# Side-chain choices in a nanobody against a MoaD/ThiS family protein

The target is a MoaD/ThiS family protein from the Asgard group.

Target sequence: MNIFIHCFGQVRTITNEAKLSIDVPEGSSITQAIDIFVKKFGEELEKLLYREGKLRDFYSIQIDRNNVRNDELSDTKVEMDQTISIIPFVSGG

Starting nanobody sequence: QVQLQESGGGLVQPGGSLRLSCAASGSPISLSILGWYRQPPGKQREWVATIFPDLSANYADSVKGRFAISRDNAKNTVYLQMNDLKPEDTAVYYCNAFRDERNSWGQGTQVTVSS

Predicted starting complex, target first:
């Protein structure tokens, strides 16, 4: 099924696109969809997004502009044509 | 390219069980994300279950708790155990393999749940 990835900051620099269409299996969680996206762009994106195989804590994840808590990403399914936004931020503001 | 062949479909009474098999050839399935889909009579194909290489599995709400997807990489085969079957489970069931953003599909096996 088709989904979109909305890229910001250094992620956008690696992808060279603000918004990407990618194909993922139906029933993918947000975590699984992000892993497919990371594998598409290889080690550079993996190092940017992940620490020890997990999404770095300073990324805020949205699905269709709704925030998803980082501890709920693996339990939240992505639906057809939804947009996952990967938003870097500095904590403490 | 992987080739997929489903088997194990048939006629079963409500409350019964079936186990579907999907044999893969041409490529190993060990790195593939594997799934089952179904097409009920007169309806569009719908997702049933997906199993990832790390063995995590996800299910459609309508089958959760009744169906179990599993994989045997050594036999190059994926399975769907279907328990407590209902008339609404009647469909042609398709096996799917996803790898490198490409999908491969089997030809389907008919499951009919009728009294």
């Amino acid at each position: 099924m088709n989904i979109f990835i909305h890229c910001f900051g250094q992620v956008r620099t690696i992808t060279n696109e603000a918004k990407l269409s990618i194909d993922v299996p139906e029933g993918s969680s947000i975590t699984q969809a992000i892993d497919i996206f990371v594998k598409k762009f290889g080690e550079e994106l993996e190092k940017l997004l992940y620490r020890e195989g997990k999404l770095r804590d300073f990324y805020s994840i949205q699905i269709d502009r709704n925030n998803v808590r980082n501890d709920e990403l693996s339990d939240t399914k992505v639906e057809m044509d939804q947009t996952i936004s990967i938003i870097p931020f500095v904590s403490g503001g | 390219q992987v080739q997929l062949q489903e088997s194990g479909g048939g006629l079963v009474q409500p409350g019964g069980s079936l186990r579907l098999s999907c044999a893969a050839s041409g490529s190993p399935i060990s790195l593939s994300i594997l799934g089952w889909y179904r097409q009920p009579p007169g309806k569009q194909r719908e997702w049933v279950a997906t199993i990832f290489p790390d063995l995590s599995a996800n299910y459609a709400d309508s089958v959760k708790g009744r169906f179990a997807i599993s994989r045997d990489n050594a036999k190059n085969t994926v399975y769907l155990q279907m328990n407590d079957l209902k008339p609404e489970d009647t469909a042609v069931y398709y096996c799917n393999a996803f790898r490198d953003e490409r999908n491969s599909w089997g030809q389907g096996t008919q499951v009919t749940v009728s009294s």

Every structure and outcome here is computed by a prediction model, and none is measured in an assay.

## CDR2 and its neighbouring binding loops

The first mutant has threonine in place of the binder's Phe52 (numbered sequentially, not by an antibody scheme). This CDR2 ring rests against the target's Ser28 and Gln32. There is reason to expect that the substitution makes binding much weaker. The model cannot place the mutant reliably, perhaps because a short, branched side chain covers too little of the surface that the ring covers.

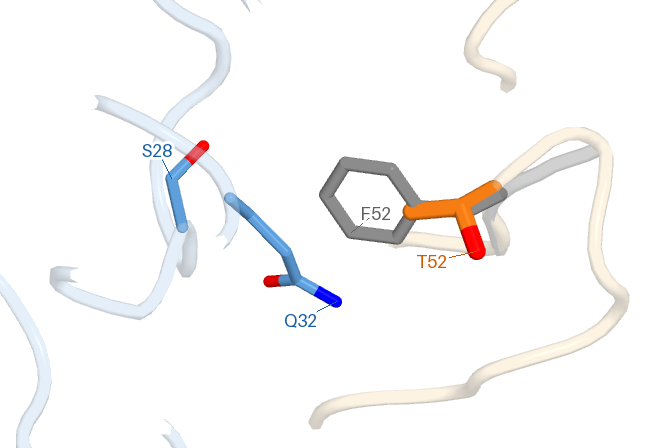
Threonine in place of Phe52, overlaid on the earlier pose beside target Ser28 and Gln32, with the old side chain gray, the new one orange and target residues blue. The close-ups each come from a single predicted structure, whose polar contacts are dashed; the text follows the consensus of the predictions, so the two can differ.

The next mutant combines valine in place of Ile33, in CDR1, with threonine in place of Phe98, in CDR3. Ile33 touches the target's Pro25 and Ile36, and Phe98 its Asp23 and Pro25. For binding, the pair is predicted to be highly detrimental, and the starting design is kept. No dependable pose emerges. Both substitutions remove nonpolar surface near Pro25, but this mutant alone cannot apportion the blame.

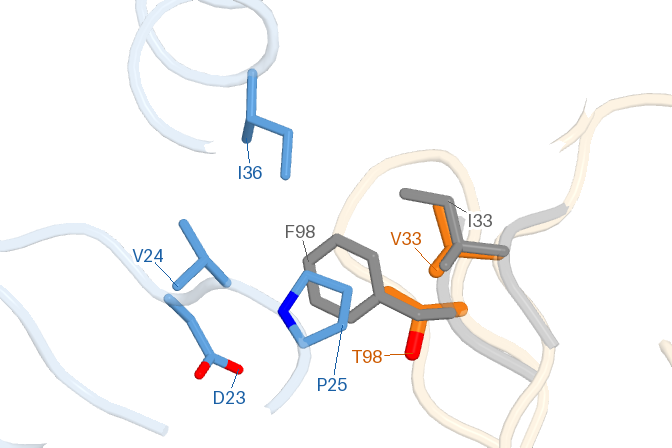
Valine in place of Ile33 and threonine in place of Phe98, overlaid on the earlier pose near target Asp23, Val24, Pro25 and Ile36.

Glutamine in place of Phe52 offers the target's Ser28 and Gln32 a flexible, polar side chain. This mutant performs far worse in the prediction than the best design so far. Its position on the target is uncertain. Glutamine reaches farther than threonine, so length alone apparently cannot replace the ring.

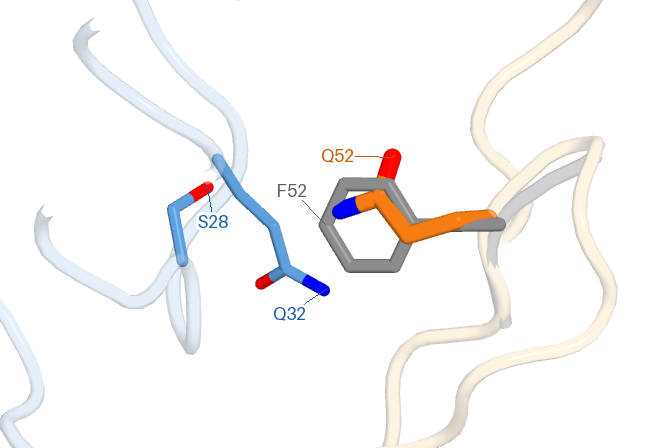
Glutamine in place of Phe52, overlaid on the earlier pose with target Ser28 and Gln32.

Also in CDR2, aspartate in place of Ser56 replaces a hydroxyl that forms a hydrogen bond with the target's Gln32. The computed verdict is that this strongly destabilizes binding. With no trustworthy pose, the cause is unclear, though a carboxylate may be costly to strip of water at this spot.

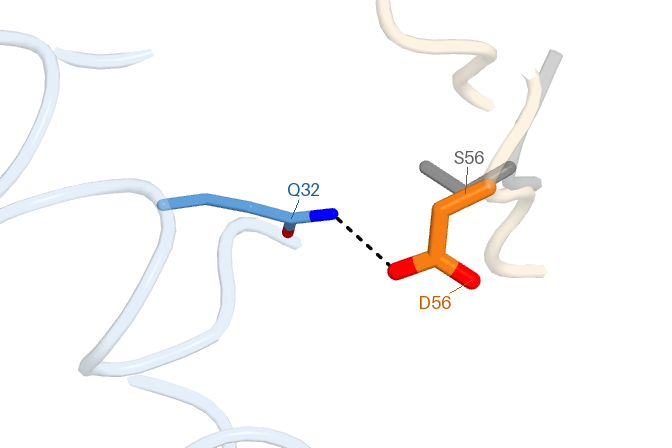
Aspartate in place of Ser56, shown with target Gln32.

Histidine in place of Phe52 puts a smaller, more polar ring where phenylalanine meets the target's Ser28 and Gln32. Introducing it leaves the predicted affinity about the same, and it is not carried forward. His52 still lies against Gln32, although the Ser28 contact is gone. Since threonine and glutamine both do poorly, a flat aromatic face seems to matter more than hydrophobicity itself.

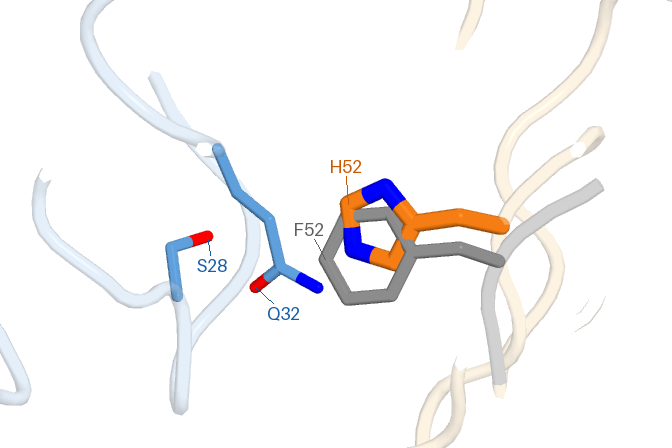
Histidine in place of Phe52, beside target Ser28 and Gln32.

## The patch around the target's Pro25

Isoleucine in place of the binder's Phe98 exchanges the ring that meets the target's Asp23 and Pro25 for a branched hydrocarbon. According to the prediction, the binder becomes far worse at holding the target. The model settles on no convincing complex, which suggests that being nonpolar is not enough at this position.

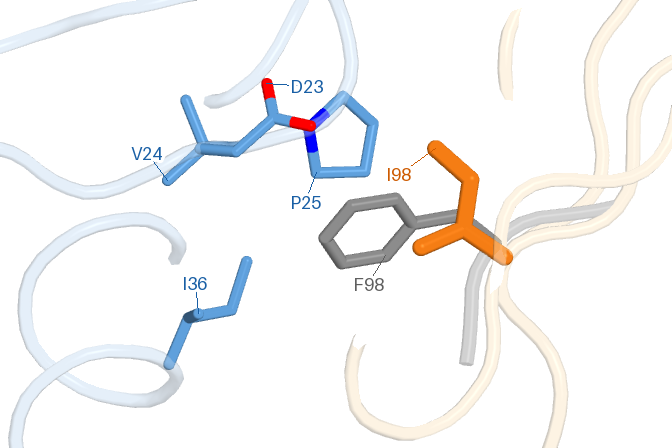
Isoleucine in place of Phe98, overlaid on the earlier pose near target Asp23, Val24, Pro25 and Ile36.

Leucine in place of Phe98 presents the same two target residues with a side chain that branches one carbon farther out, as phenylalanine does. Binding is expected to be much weaker. Again the pose is unreliable. Aromatic faces often stack well against proline rings, and neither leucine nor isoleucine can offer the target's Pro25 such a face.

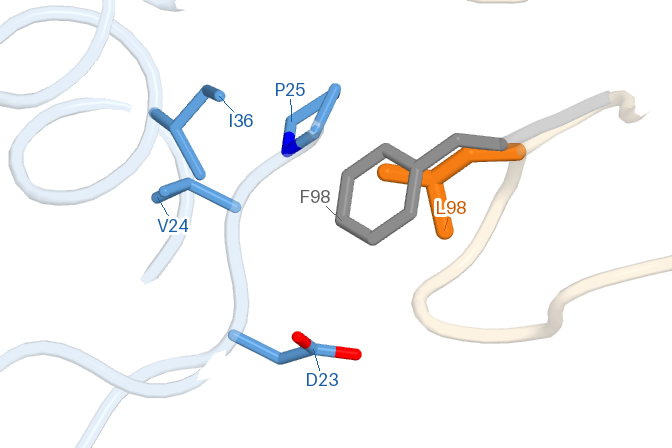
Leucine in place of Phe98, overlaid on the earlier pose near target Asp23, Val24, Pro25 and Ile36.

Valine in place of Ile33, now on its own, trims one carbon from the side chain that touches the target's Pro25 and Ile36. For binding, the substitution is predicted to be beneficial, and this mutant becomes the best design so far. Val33 keeps the Pro25 contact and gives up Ile36, so the contacts do not explain the gain. The result does point to threonine at position 98 as the likely liability in the earlier double mutant.

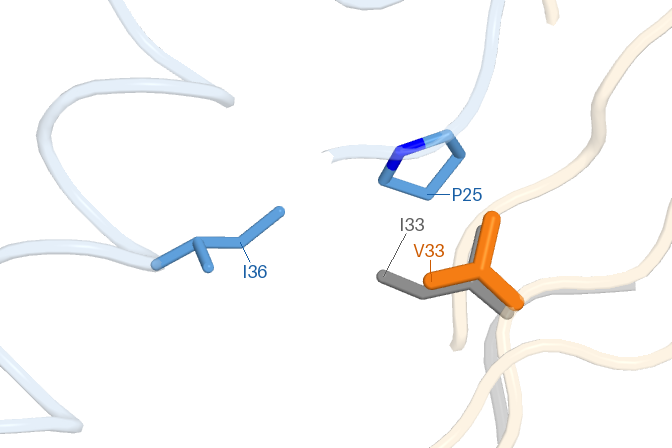
Valine in place of Ile33, with target Pro25 and Ile36.

## Around the target's Glu26–Gly27 loop and Gln32

On the Val33 design, the next mutant has aspartate in place of the binder's Pro28 and serine in place of its Asn58. Pro28, in CDR1, has no lasting contact with the target. Asn58, in CDR2, forms hydrogen bonds with the target's Gln32 and the backbone of Gly27. The mutant performs better in the prediction than the best design so far, and both substitutions are carried forward.

Asp28 makes no lasting contact either. Ser58 keeps the backbone bond and nestles against Gly27, but loses Gln32. The binder's Tyr37 also loses touch with the target's Glu26, as do its Trp47 and Tyr59 with the target's Lys77. A small residue may fit more closely against glycine, although neither substitution can be credited separately.

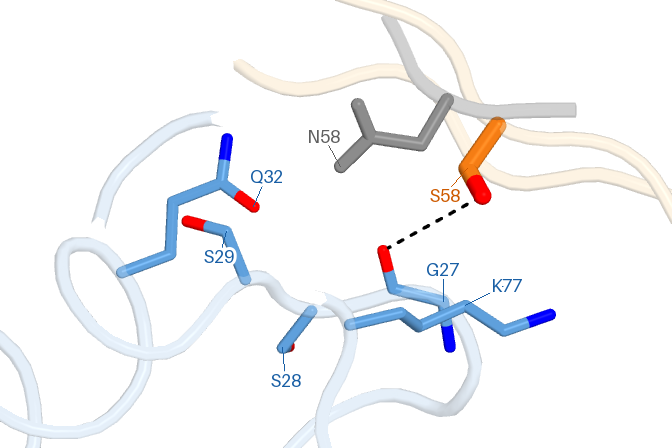
Serine in place of Asn58, with target Gly27, Ser28, Ser29, Gln32 and Lys77.

Lysine in place of Ser56 exchanges the hydroxyl bonded to the target's Gln32 for a long, positively charged side chain. The computed verdict is roughly neutral for binding, and serine stays. Lys56 only grazes the target's Gln32 and Ser74. The hydrogen bond thus seems dispensable, and the earlier trouble with aspartate may owe more to its negative charge.

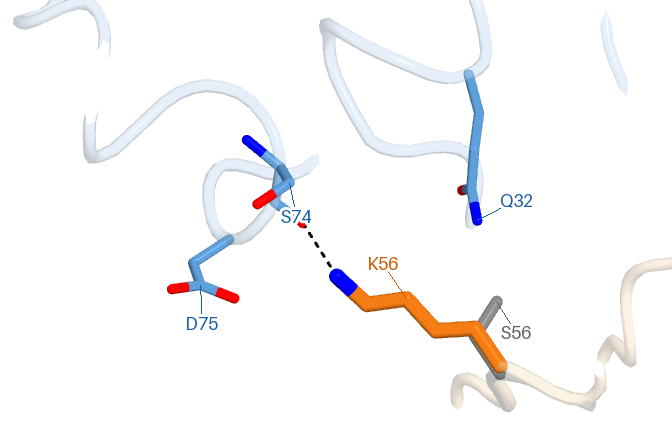
Lysine in place of Ser56, near target Gln32, Ser74 and Asp75.

Another mutant pairs valine in place of Ser56 with asparagine in place of Ser58, changing the binder residues bonded to the target's Gln32 and Gly27, respectively. Introducing the pair lowers the predicted affinity, so both serines remain.

Val56 hardly reaches Gln32, while Asn58 bonds to both Gln32 and the Gly27 backbone. The contacts of the binder's Tyr37, Trp47 and Tyr59 return, and its Glu101 no longer nestles against the target's Lys40. Either substitution could be responsible, but restoring contacts evidently does not ensure a better design.

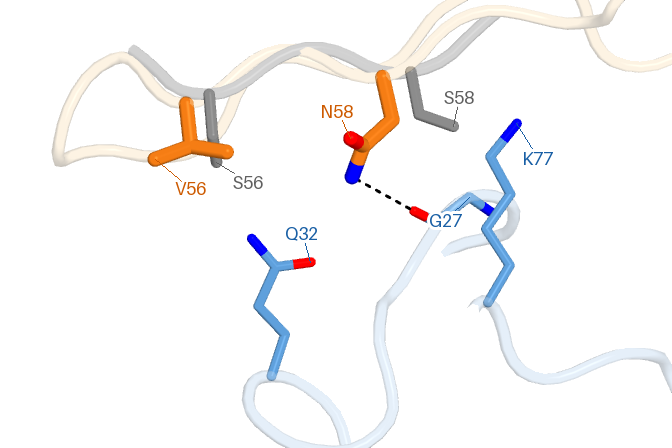
Valine in place of Ser56 and asparagine in place of Ser58, with target Gly27, Gln32 and Lys77.

Arginine in place of Thr50 lengthens a CDR2 residue that forms a hydrogen bond with the backbone of the target's Glu26. According to the prediction, the binder becomes much worse at holding the target. It adopts a different pose, in which Arg50 forms a salt bridge with the target's Glu44 and touches Leu48. Arginine is probably too bulky for the original site, and the new charge pair does not compensate.

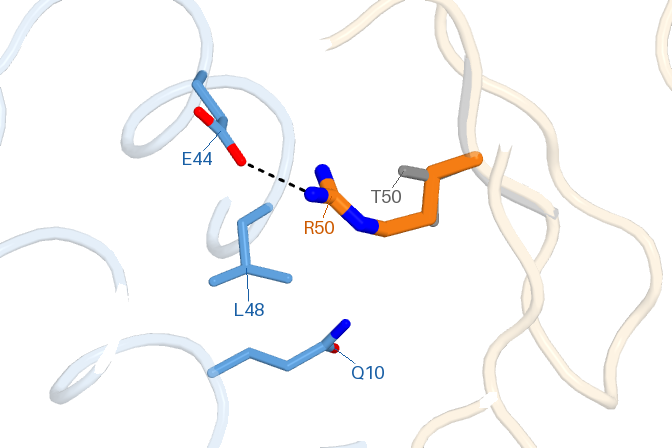
Arginine in place of Thr50, with the old binder overlaid on the new pose near target Gln10, Glu44 and Leu48.

Aspartate in place of Ser58 puts a negative charge on the residue that touches the target's Gly27 and bonds to its backbone. There is reason to expect much weaker binding. The model finds no credible pose. Serine and asparagine can both donate a side-chain hydrogen bond, whereas charged aspartate cannot, which would matter if the partner is a backbone carbonyl.

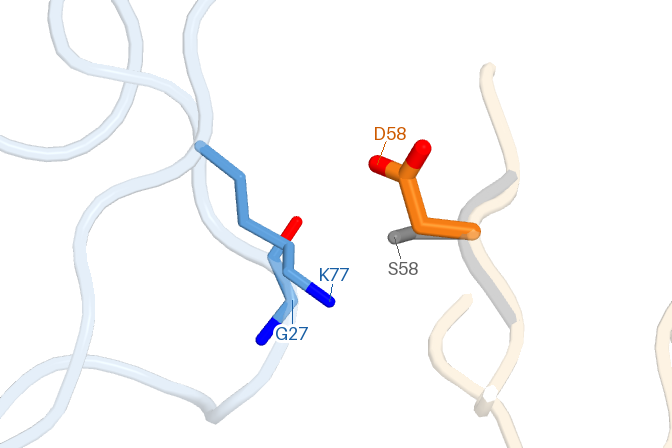
Aspartate in place of Ser58, overlaid on the earlier pose with target Gly27 and Lys77.

## The three binding loops, from the target's Asp23 to Lys40

Isoleucine in place of Phe98 is now tried on the design carrying Asp28, Val33 and Ser58, where the ring touches the target's Asp23, Val24 and Pro25. For binding, it is predicted to be highly detrimental. This time there is a pose to inspect, and Ile98 reaches only Pro25. The binder's Asn103 loses its hydrogen bond to Asp23, and its Glu101 no longer lies against the target's Lys40. The ring may therefore help seat the rest of CDR3.

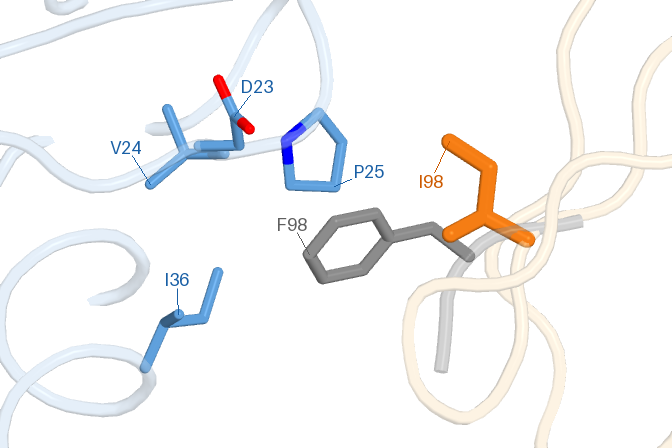
Isoleucine in place of Phe98, with target Asp23, Val24, Pro25 and Ile36.

The next mutant has isoleucine in place of Thr50 and leucine in place of Glu101. Thr50 bonds to the backbone of the target's Glu26, while Glu101, in CDR3, rests against the target's Lys40 and forms a salt bridge with it. The mutant performs far worse in the prediction than the best design so far. It has no reliable pose. Neither hydrocarbon can make the polar interaction it replaces, and either loss, or both, could be the cause.

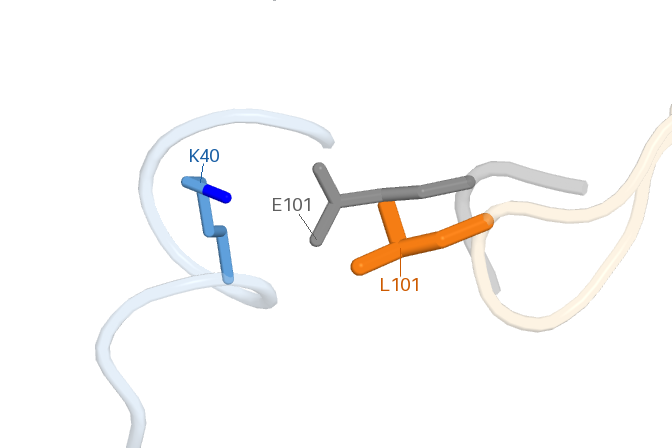
Leucine in place of Glu101, overlaid on the earlier pose with target Lys40.

Valine in place of Phe98 is next combined with aspartate in place of Asn103. The old ring spans the target's Asp23 to Pro25, and Asn103 forms a hydrogen bond with Asp23. The computed verdict is strongly destabilizing for binding, with no dependable pose. Valine removes the ring, and the new aspartate may be repelled by Asp23, but the two effects cannot be separated.

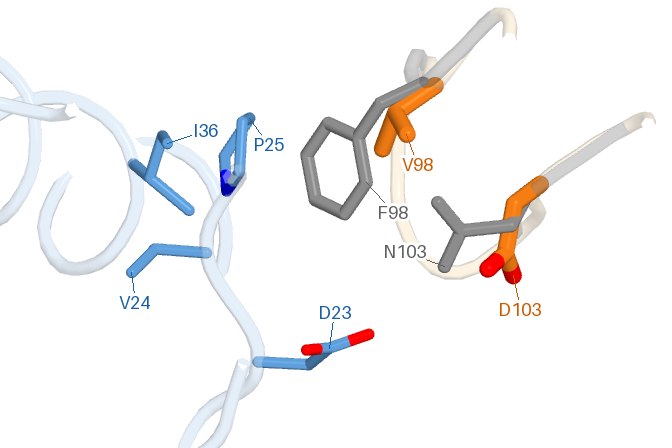
Valine in place of Phe98 and aspartate in place of Asn103, overlaid on the earlier pose near target Asp23, Val24, Pro25 and Ile36.

Back in CDR2, proline in place of Phe52 puts a small, saturated ring where the aromatic one meets the target's Ser28 and Gln32. Introducing it sharply lowers the predicted affinity. The model cannot position this mutant with confidence. Proline lacks the flat face shared by phenylalanine and histidine, and it may also distort the loop's backbone.

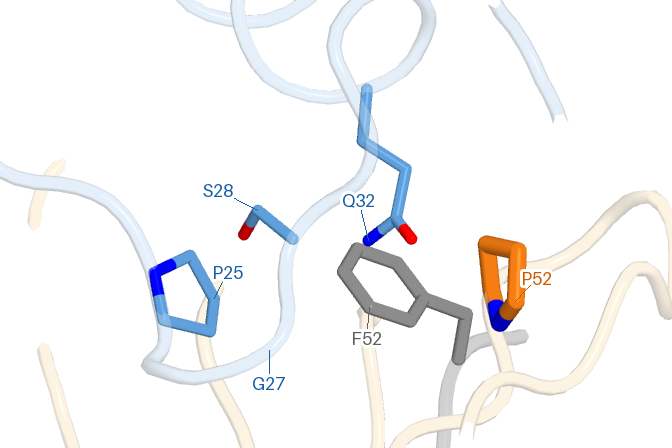
Proline in place of Phe52, with target Pro25, Gly27, Ser28 and Gln32.

In CDR1, tyrosine in place of Ser32 accompanies isoleucine in place of Val33. The binder's Ser32 has no persistent target contact, and Val33 touches the target's Pro25. According to the prediction, the binder is no better or worse at holding the target, and the pair is not adopted. Tyr32 finds no regular partner, while Ile33 regains the target's Ile36. Since valine alone was favored earlier, tyrosine or the changed background may offset the return to isoleucine, but the contacts do not show how.

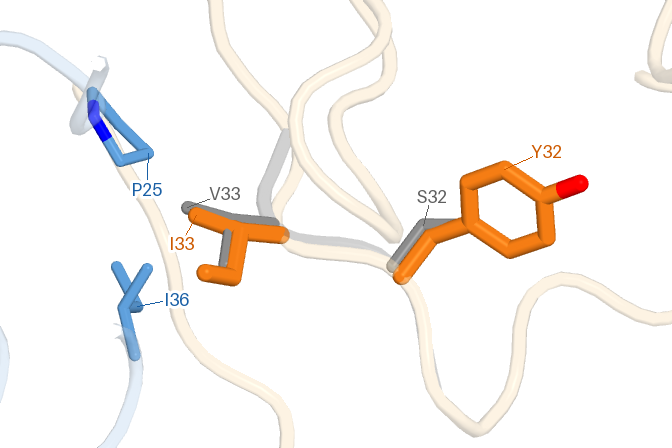
Tyrosine in place of Ser32 and isoleucine in place of Val33, with target Pro25 and Ile36.

Tryptophan in place of Phe98 enlarges the ring system that lies along the target's Asp23, Val24 and Pro25. There is reason to expect that it makes binding stronger, and this mutant becomes the best design so far.

Trp98 keeps Val24 and Pro25, reaches the target's Ile36 and forms a hydrogen bond with Asp23. The binder's Asn103 gives up its own bond to Asp23. Its Glu101 shifts from lying against Lys40 to touching Asp23 and bonding to that residue's backbone, while keeping the salt bridge. Its Tyr37 again meets the target's Glu26. Tryptophan probably suits this patch because it combines a broad aromatic face with a ring NH that can donate a hydrogen bond.

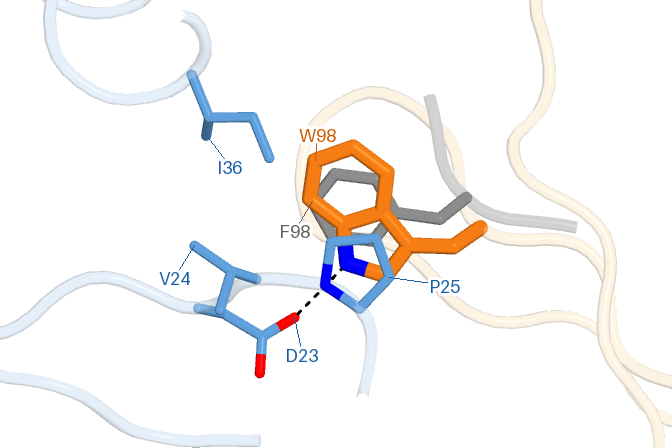
Tryptophan in place of Phe98, with target Asp23, Val24, Pro25 and Ile36.

## The interface as a whole

The best design overall carries aspartate in place of Pro28, valine in place of Ile33, serine in place of Asn58 and tryptophan in place of Phe98. It is predicted to bind far better than the starting nanobody, and the model is confident of its interface.

Final nanobody sequence: QVQLQESGGGLVQPGGSLRLSCAASGSDISLSVLGWYRQPPGKQREWVATIFPDLSASYADSVKGRFAISRDNAKNTVYLQMNDLKPEDTAVYYCNAWRDERNSWGQGTQVTVSS

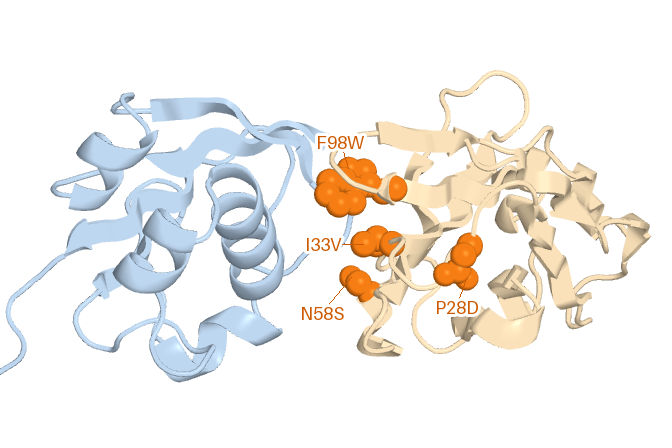
The whole final complex, with the target pale blue, the binder pale orange and the side chains that differ from the start as orange spheres.

The predictions favor a binder that grips the target's stretch from Asp23 to Ser28 and the helix bearing Gln32, Ile36 and Lys40. Two aromatic positions carry much of this interface. Binder position 98 does best with tryptophan, ahead of phenylalanine, and position 52 needs a flat ring, either phenylalanine or histidine. Valine at position 33 is enough to meet the target's Pro25.

Along the target's Glu26 and Gly27, the predictions favor small, uncharged hydrogen-bonding residues, Thr50 and Ser58, beside the framework's Tyr37 and Trp47. Position 56 accepts serine or lysine. Glu101 supplies a partner for the target's Lys40, although its contribution is never tested alone.

The predictions disfavor nonaromatic side chains at binder positions 52 and 98, aspartate at 56 or 58, arginine at 50, and making positions 50 and 101 hydrophobic together.